The binder covers a broad surface of its target, the phospholipase A2 inhibitor gamma subunit A from Gloydius brevicaudus siniticus. That surface is mostly strands and loops, with aliphatic and aromatic side chains scattered among polar ones. Against it lies a 94-residue minibinder with four helices.

Target sequence: RSCDYCHNIGKDCDGYEHECSSPEDVCGKVFLEISSASLSVRTVHKNCFSSSVCKLGHFDINIGHHSYIRGRINCCEKEPCEDQPFPGLPLSQPNGYYCPGALGLFTEDSTEYEAICKGTETKCINIVGHRHENYPGDISYNLKGCVSSCPLLSLSNSTHEENRNYLEKVECKDAFKIASH

Starting binder: MKGKNSLLDVIFNQPPDFNYVLSVIVILVYDEFKKRLKYTKKEIEILISLFKKALKWFKDRLKKSTDEEAKETIKELIKMAKENIKDLEERLKQ

Predicted structure:
Amino acid sequence: RSCDYCHNIGKDCDGYEHECSSPEDVCGKVFLEISSASLSVRTVHKNCFSSSVCKLGHFDINIGHHSYIRGRINCCEKEPCEDQPFPGLPLSQPNGYYCPGALGLFTEDSTEYEAICKGTETKCINIVGHRHENYPGDISYNLKGCVSSCPLLSLSNSTHEENRNYLEKVECKDAFKIASH
Amino acid sequence: MKGKNSLLDVIFNQPPDFNYVLSVIVILVYDEFKKRLKYTKKEIEILISLFKKALKWFKDRLKKSTDEEAKETIKELIKMAKENIKDLEERLKQ
Repeated sequence: RSCDYCHNIGKDCDGYEHECSSPEDVCGKVFLEISSASLSVRTVHKNCFSSSVCKLGHFDINIGHHSYIRGRINCCEKEPCEDQPFPGLPLSQPNGYYCPGALGLFTEDSTEYEAICKGTETKCINIVGHRHENYPGDISYNLKGCVSSCPLLSLSNSTHEENRNYLEKVECKDAFKIASH
Repeated sequence: MKGKNSLLDVIFNQPPDFNYVLSVIVILVYDEFKKRLKYTKKEIEILISLFKKALKWFKDRLKKSTDEEAKETIKELIKMAKENIKDLEERLKQ
């Protein structure tokens, strides 16, 4: 099967068709929103995806300090895949839970703060990742925050030659209850 | 692309030439927390290199964009990247 391959900042992208590496792959369109207090960046990606990725549908990571990363994937057997608008950011309220929040570079756990969980966010995620760069060097990063469900992934099976980016740690556990009086 | 179990895996294992998502994350992180972050001189050099690569990519995307909302986002990213590079270069002098 052949699918479009492209990525861009915006609502759509143009690129080229490529043949999927697995016959079970389908075509997909991924929207990302990467947001902070100062700026929200929306990106679009088209590629071949497995059914397991398509079944995820979406994710939201609440990092705290008005920062979040969210994504949505729309898969289809025949392109073009239908556009699905990002759901509006829900008016979510604090839900009585909290997690360590962190977003840092080069140092693990170097600056933690309290991320107030909202809505259905009852889990804490801790991600430590690495980006290999030949010059000037490697970048390590960490991300912690509230999520609604625990994504499990296995990037340790990748070879360094095939991946510039790998996740050293993906931990997920129950969020902490805020003490009440 | 085998064994993908989450959307995070798809995002972070982008093809080598266009993994700009991490660059956007790093630009936003640096802009948000730059007064509280302490880095070695080598780490500052790595960040400057990353932001310069991102800046080149953003400028190319701006020229090709036909989406007015995307153009405004890219202009802000260019501004932030330039400001972050300037701040990091000033830190190297200390």

All the structures and outcomes here are computed predictions, and none was measured in a lab. Each variant is built on the best design so far and compared with it, and its mutations are kept only if it ranks higher. Mutated residues are always the binder's, and the residues they touch are the target's.

## Tyr20Asp, Glu43Ile, Arg61Ser, Thr73Arg

Tyr20, on helix 2, lies against target His7, Asn8, Ile9, Thr43 and His45. Glu43 touches target Phe106, Arg61 hydrogen-bonds to Asn8, and Thr73 meets Val41. Would these four mutations leave binding unaffected?

No, binding is predicted to drop. Asp20 retains only target His7, and the binder shifts. A short, charged side chain probably suits this partly nonpolar site poorly, though the other mutations may share the blame.

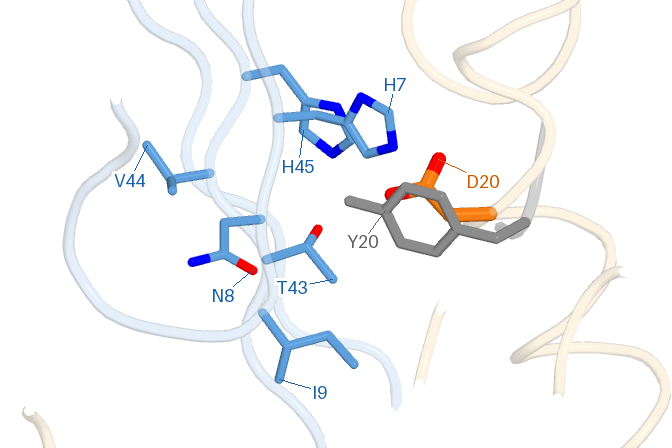
Tyr20Asp, with the old side chain in gray, the new one in orange, and target residues including His7, Ile9 and Thr43 in blue. These views use one predicted model apiece and draw its polar contacts as dashes; a bond that most other predictions lack is treated as absent in the text.

## Tyr20Leu

Besides its packing, Tyr20 hydrogen-bonds to the backbone of target Asn8. Is a leucine here worth it?

Probably, yes: a gain in binding is predicted, and Tyr20Leu is carried forward. Leu20 gives up the hydrogen bond and target His45 but still nestles against His7, Asn8, Ile9 and Thr43. This suggests that a compact hydrophobic fit matters more here than tyrosine's reach or hydroxyl group.

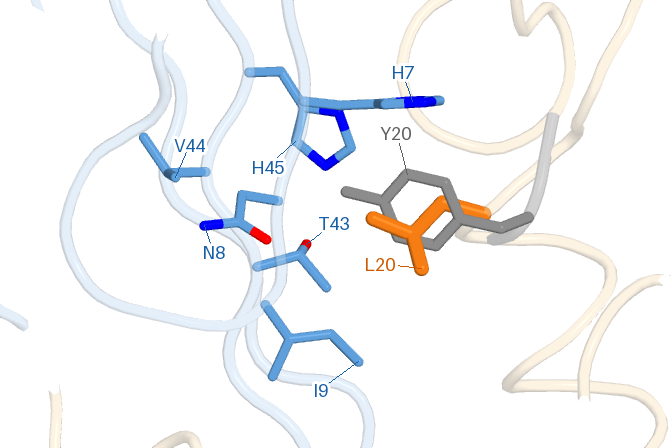
Tyr20Leu among target His7, Asn8, Ile9, Thr43 and His45.

## Asn19Thr, Glu43Gln, Arg61Gln

Asn19 rests on target Arg131 and Glu43 on Phe106, while Arg61 hydrogen-bonds to Asn8 and the His7 backbone. After these mutations, how does the binder compare with the best design so far?

It is predicted to bind worse. Thr19 and Gln43 keep their partners, but Gln61 only grazes target Asn8. Losing the long arginine's hydrogen bonds is a plausible cause, although this variant doesn't isolate it.

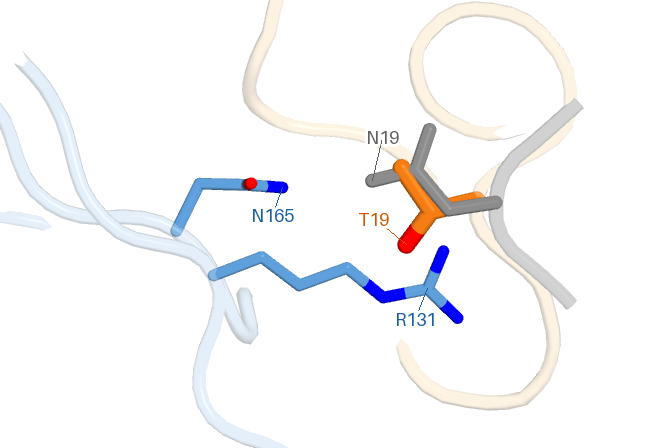
Asn19Thr beside target Arg131 and Asn165.

## Tyr39Phe

Tyr39, in the loop after helix 2, leans on target Phe106. Is the Tyr39Phe variant a stronger binder?

No, it is expected to bind about as well. Phe39 touches target Leu105 and Phe106, so the ring probably does the work, with little help from the hydroxyl.

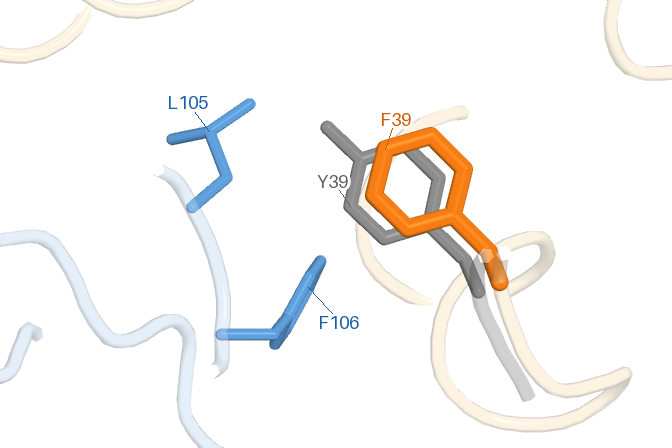
Tyr39Phe next to target Leu105 and Phe106.

## Asn5Gln, Asp9Asn, Val10Asn

Asn5, in the N-terminal tail, hydrogen-bonds to the backbone of target Leu152. On helix 1, Asp9 has no consistent partner, and Val10 touches target Val30 and Phe49. Any binding benefit from mutating all three?

Neither benefit nor harm is predicted. Gln5 makes backbone hydrogen bonds to target Ser50 and Ser154, Asn9 reaches Ser156, and Asn10 keeps only Phe49. New polar contacts may offset the lost packing.

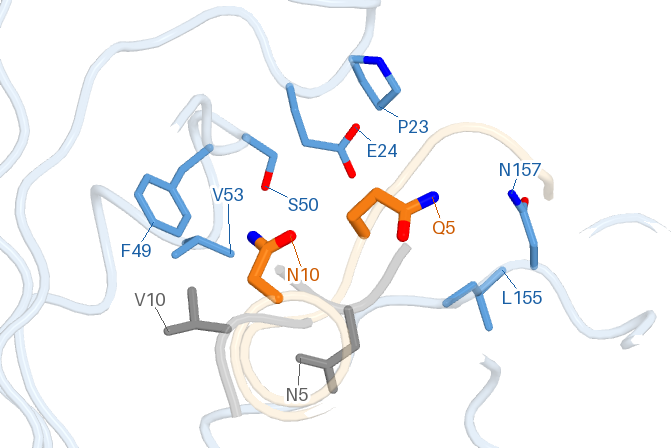
Asn5Gln and Val10Asn with target Glu24, Phe49 and Ser50.

## Gly3Ser

Gly3, in the tail, just brushes target Ser156, Asn157 and Ser158. Is it true that Gly3Ser would leave binding unaffected?

Yes, predicted binding is essentially unchanged. Ser3 settles against target Leu152, but a small contact from a presumably mobile tail may be worth little.

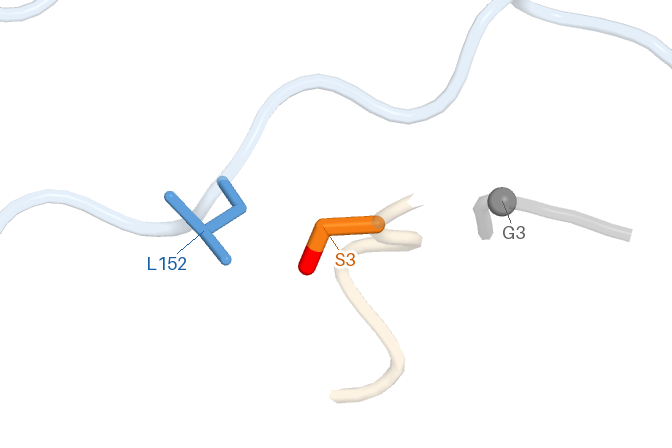
Gly3Ser near target Leu152, with the old binder laid onto the new pose.

## Gly3Leu, Leu8Tyr, Phe18Thr, Ile74Phe

Gly3 hardly engages the target, whereas Leu8 on helix 1 sits among target Ile127, Leu153, Leu167 and Val170. Loop residue Phe18 covers target His7, and Ile74 on helix 4 meets Ile9. Are these mutations worth making?

Probably not, as binding is predicted to fall. Leu3 and Tyr8 find new partners, but Thr18 nearly loses target His7. Phe74 still touches target Ile9, while the binder's Trp57 no longer does. Looser packing around that target strand may be responsible.

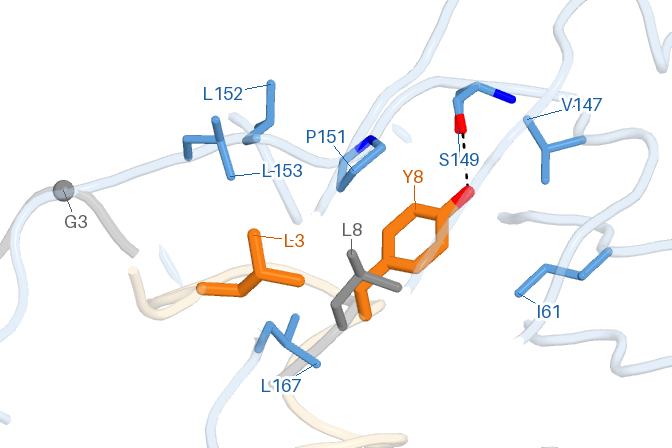
Leu8Tyr and Gly3Leu with target Ile61, Pro151, Leu153 and Leu167.

## Asn13Pro, Val29Asn, Lys63Glu

Loop residue Asn13 skims target Asn163 and Asn165, Val29 on helix 2 touches Leu103 and Leu105, and Lys63 on helix 3 has no regular partner. How does the binder compare after these mutations?

Its modelled binding is comparable, although it shifts on the target. Pro13 meets target Leu32 and His45, and Asn29 keeps Leu103 while hydrogen-bonding to Ser67. These gains may balance packing lost along helix 1.

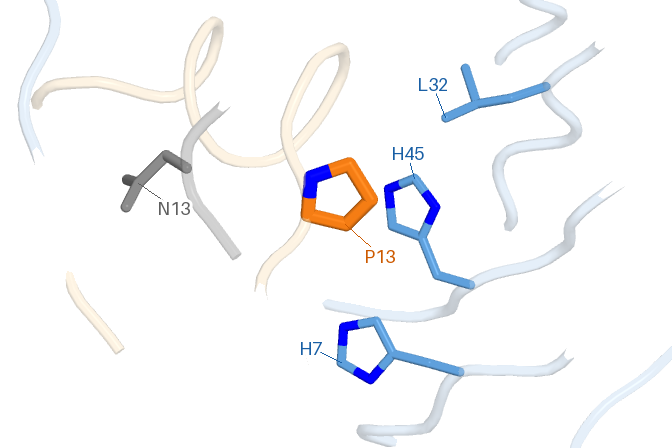
Asn13Pro near target His7, Leu32 and His45, with the old binder overlaid on the new pose.

## Gly3Ser, Gln14Gly, Leu22Phe, Leu37Tyr

Leu22, on helix 2, lies against target Arg131 and Tyr141. In the binder's loops, Gln14 hydrogen-bonds to target His7, while Gly3 and Leu37 make little or no contact. Is this variant a stronger binder?

Yes, slightly, according to the prediction, and all four mutations are kept. Phe22 adds target Ile139 to its neighbours, Tyr37 reaches Asp109, and the Gly14 backbone hydrogen-bonds to Tyr5. Ser3 remains loosely engaged. The larger ring at position 22 may fill its site better, but the gain belongs to the group.

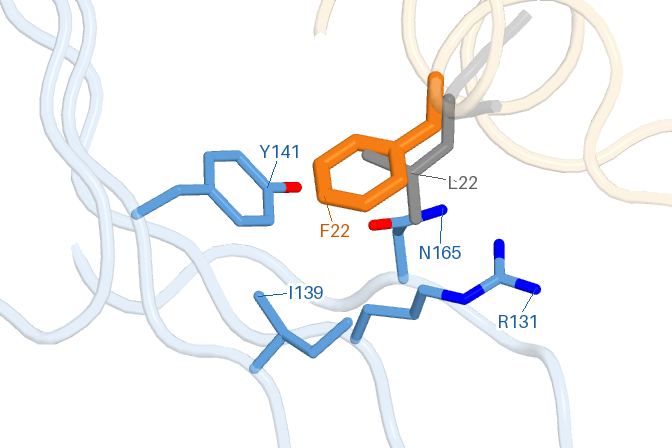
Leu22Phe among target Arg131, Ile139, Tyr141 and Asn165.

## Glu43Gln

Glu43, on helix 3, rests against target Phe106. Any binding benefit from removing its charge with Glu43Gln?

None is predicted, and no harm either. Gln43 makes the same contact, which apparently needs no charge. That points toward Asn19Thr or Arg61Gln as the cause of the earlier loss involving Glu43Gln, though the background has since changed.

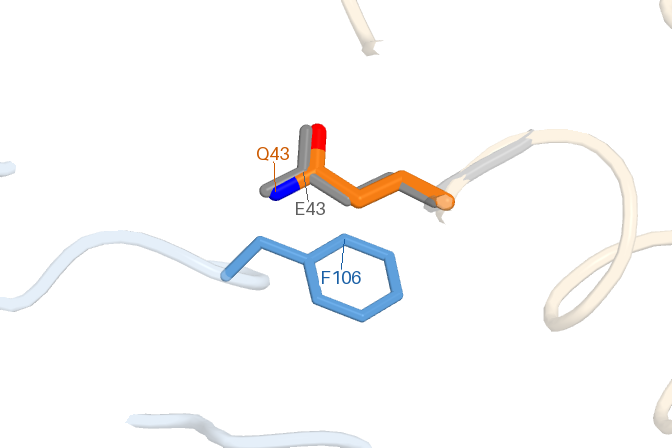
Glu43Gln against target Phe106.

## Pro15Phe, Pro16Val, Ile46Val, Glu76Leu

In the loop before helix 2, Pro15 lies on target Tyr5, Cys6 and His7, and Pro16 grazes Tyr5 and Tyr16. Ile46 on helix 3 contacts target Phe106, Pro136, Gly137 and Ile139, and Glu76 on helix 4 touches Leu39. Would binding be unaffected by these mutations?

No, a large drop is predicted. Val46 and Leu76 keep their partners, but Phe15 moves to target Glu24 and Phe49, Val16 moves to Val30 and His45, and the binder shifts. Proline restricts the backbone, so replacing both may remove a loop shape that positions the helices. Neither is tested alone.

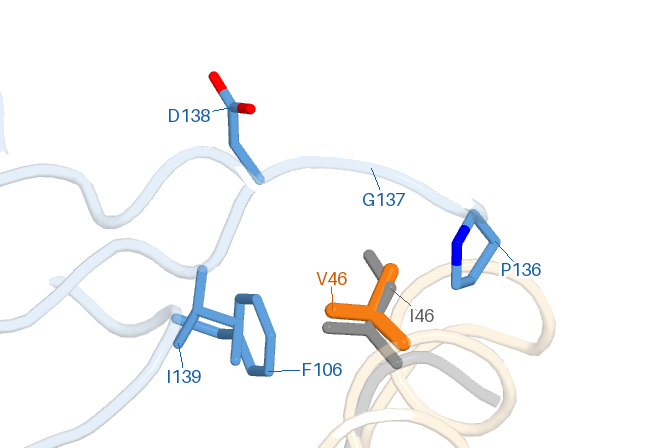
Ile46Val with target Phe106, Pro136, Gly137 and Ile139.

## Lys4Ala, Leu7Ile, Phe33Leu

Lys4, in the tail, only brushes target Glu24 and Ser156. Leu7 on helix 1 touches target Val53, Phe59 and Ile73, and Phe33 on helix 2 meets Leu103. Is this trio worth it?

Probably, yes. A slight gain in binding is predicted, making this the best design so far. Ala4 forms backbone-to-backbone hydrogen bonds with target Cys48 and Ser50. Ile7 does likewise with target Leu152 while touching Leu56 and Phe59, and Leu33 meets Gly104. A small residue at position 4 may let the tail lie closer, though the individual contributions can't be separated.

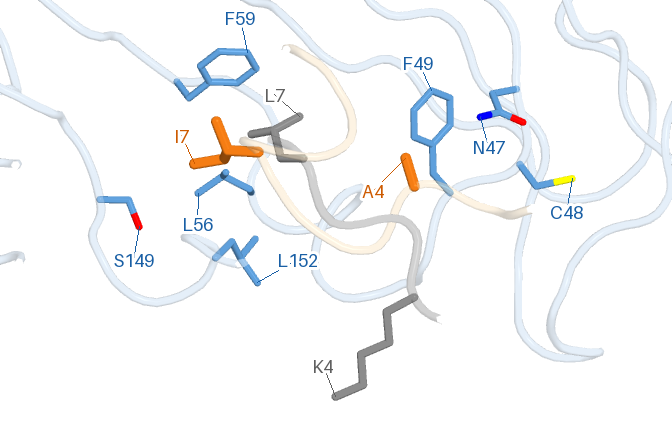
Leu7Ile and Lys4Ala with target Cys48, Phe49, Leu56, Phe59 and Leu152.

## Ile7Leu

Ile7 now sits among target Leu56, Phe59 and Leu152. With leucine back in its place, how does the binder compare?

It is predicted to bind comparably. Leu7 keeps the same neighbours and the backbone bond to target Leu152. Either isomer seems to fit, suggesting that the previous gain owes more to Lys4Ala, Phe33Leu or both.

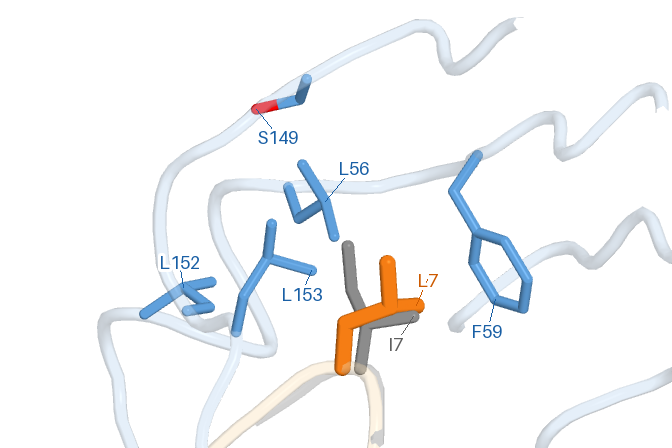
Ile7Leu among target Leu56, Phe59 and Leu152.

## Lys2Leu, Ile7Leu, Ile11Met

Lys2 makes only glancing contacts, including target Asn47. On helix 1, Ile7 and Ile11 share target Phe59, and Ile11 also touches Ile69. Do these mutations make a stronger binder?

No, computed binding is about the same. The Leu2 backbone hydrogen-bonds to target Asn47, Leu7 keeps Phe59, and Met11 lies against Ile61 and Ile69. This greasy patch appears to accept several hydrophobic shapes.

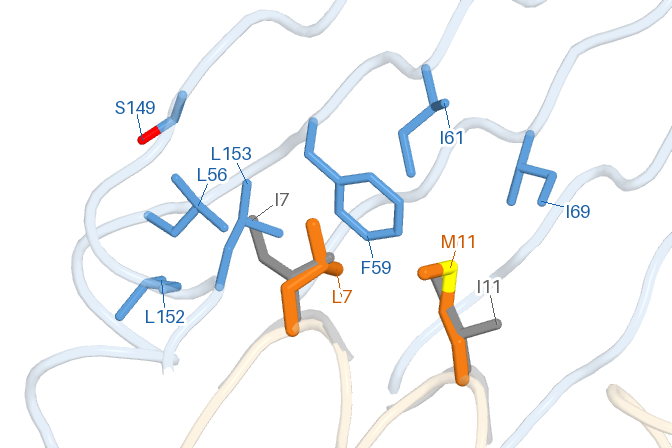
Ile7Leu and Ile11Met with target Phe59, Ile61, Ile69 and Leu152.

## Ser3Tyr, Ile7Val, Glu43Phe

Ser3 now hydrogen-bonds to target Ser21 and Asp25 and touches Cys48. Ile7 contacts target Leu56, Phe59 and Leu152, and Glu43 meets Phe106. Any binding benefit from this set?

None, as it is a predicted liability. Tyr3 relocates to the target loop from Leu155 to Ser158, Val7 trades Leu56 for Leu153, and Phe43 stays on Phe106. Losing serine's polar anchoring may contribute, but so may the other changes.

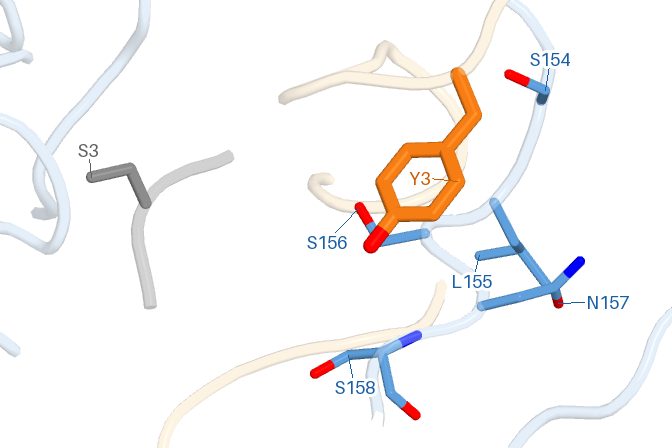
Ser3Tyr beside target Ser154 through Ser158, with the old binder superimposed on the new pose.

## Ser6Asp, Arg36Leu, Ser49Asp

Ser6, in the tail, touches target Leu152 and hydrogen-bonds to the Ser154 backbone. Arg36 on helix 2 skims target Thr111, and Ser49 on helix 3 meets Pro136. Is it true that these mutations would leave binding unaffected?

Yes, essentially no change is predicted. Asp6 bonds to the backbone of target Leu152, Asp49 stays on Pro136, and Leu36 has no lasting contact. These sites may be exposed enough to tolerate altered charge.

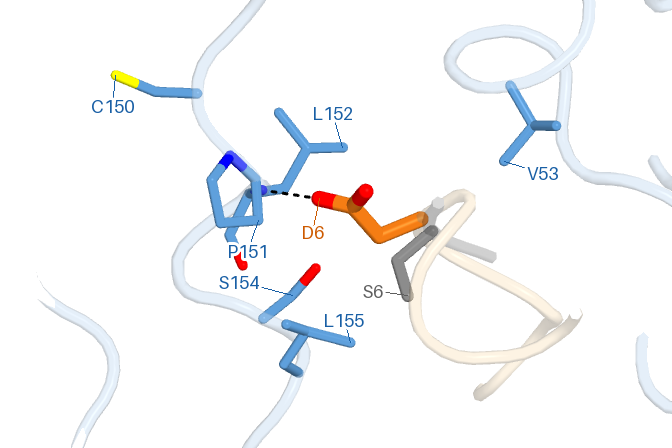
Ser6Asp near target Pro151, Leu152, Ser154 and Leu155.

## Ser3Leu, Leu20Gln, Ile74Leu

Ser3 bonds to target Ser21 and Asp25, Leu20 sits against His7, Asn8, Ile9 and Thr43, and Ile74 also touches Ile9. Are these three mutations worth making?

Probably not, since binding is expected to fall. Gln20 hydrogen-bonds to target His7 but loses its other neighbours. Leu3 packs without serine's hydrogen bonds, and Leu74 keeps target Ile9. As with aspartate, a polar residue at position 20 is a likely culprit, although neither is tried alone.

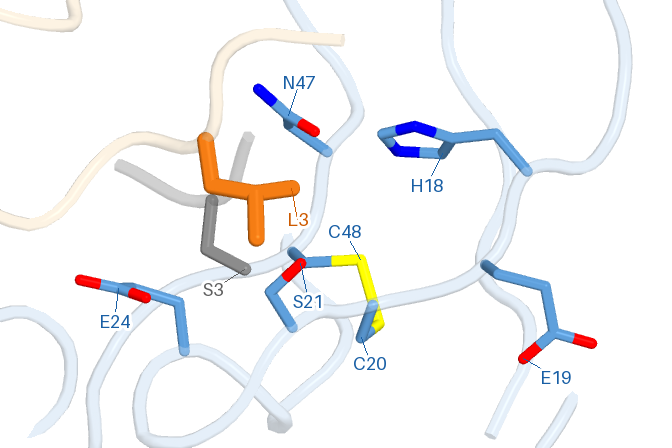
Ser3Leu with target Cys20, Ser21, Glu24 and Cys48.

## Ser3His

Ser3 lies on target Cys48, hydrogen-bonded to Ser21 and Asp25. Following Ser3His, how does the binder compare with the best design so far?

Predicted binding is comparable. His3 touches the same residues and keeps a hydrogen bond to target Asp25, so there seems to be room for a larger polar side chain.

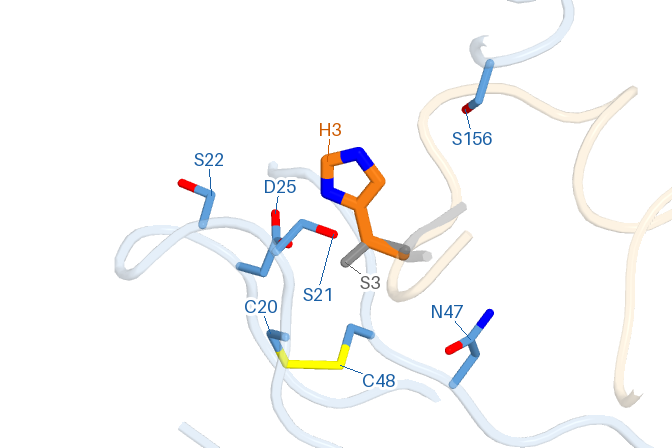
Ser3His beside target Ser21, Asp25 and Cys48.

## Ser3Gly, Ile7Leu, Val10Ile, Tyr39Phe

Ser3 bonds to target Ser21 and Asp25, and Ile7 touches Leu56, Phe59 and Leu152. Val10 rests on target Val30 and Phe49, and Tyr39 on Leu105 and Phe106. Is this variant a stronger binder?

No, it is predicted to bind about as well. Gly3 loses serine's hydrogen bonds, and Leu7 and Phe39 shed some packing, while Ile10 adds target Leu32 and Ile73. Either these effects cancel, or the bonds at position 3 matter little.

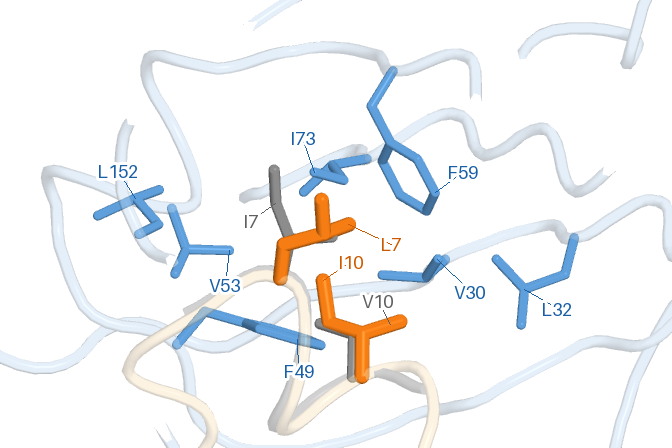
Val10Ile and Ile7Leu with target Val30, Leu32, Phe49, Phe59 and Ile73.

## What this target wants

The best design overall is the Lys4Ala, Leu7Ile, Phe33Leu variant, which also carries Tyr20Leu, Gly3Ser, Gln14Gly, Leu22Phe and Leu37Tyr. It is predicted to bind far better than the start, and its interface is modelled with confidence.

Final binder: MKSANSILDVIFNGPPDFNLVFSVIVILVYDELKKRYKYTKKEIEILISLFKKALKWFKDRLKKSTDEEAKETIKELIKMAKENIKDLEERLKQ

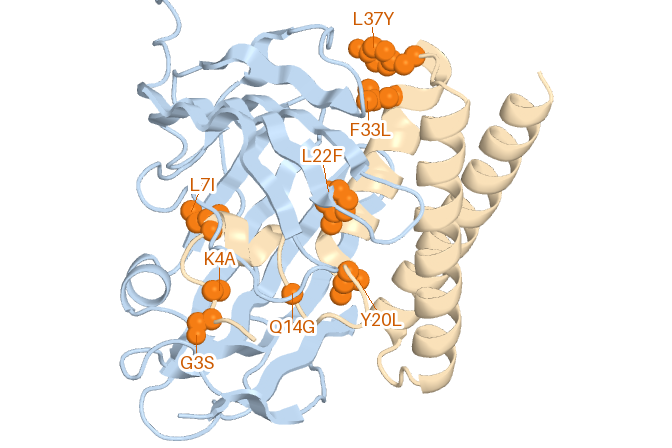
The final complex, with the target in pale blue, the binder in pale orange, and side chains that differ from the start as orange spheres.

The predictions favor a hydrophobic face on helix 2. The clearest evidence is at binder position 20, where leucine against target His7, Ile9 and Thr43 improves on tyrosine with no other change. Phenylalanine at 22, beside target Ile139 and Tyr141, is supported only as part of a group.

Around that core, they favor nonpolar side chains at binder positions 7 and 11 near target Phe59, with some freedom of shape, and accept either tyrosine or phenylalanine at 39 against target Phe106. The best design also surrounds target Ile9 with the binder's Trp57, Phe58 and Ile74, and keeps Arg61 hydrogen-bonded to target His7 and Asn8. In the tail, alanine at 4 accompanies backbone pairing with the target, while serine, histidine and glycine all appear acceptable at 3.

The warnings come from combined mutations, so each is tentative. The predictions disfavor variants with aspartate or glutamine at binder position 20, a shorter replacement for Arg61, a substitute for Ile74, or leucine or tyrosine at 3. The steepest predicted loss comes in the variant that replaces Pro15 and Pro16, which argues for keeping both prolines.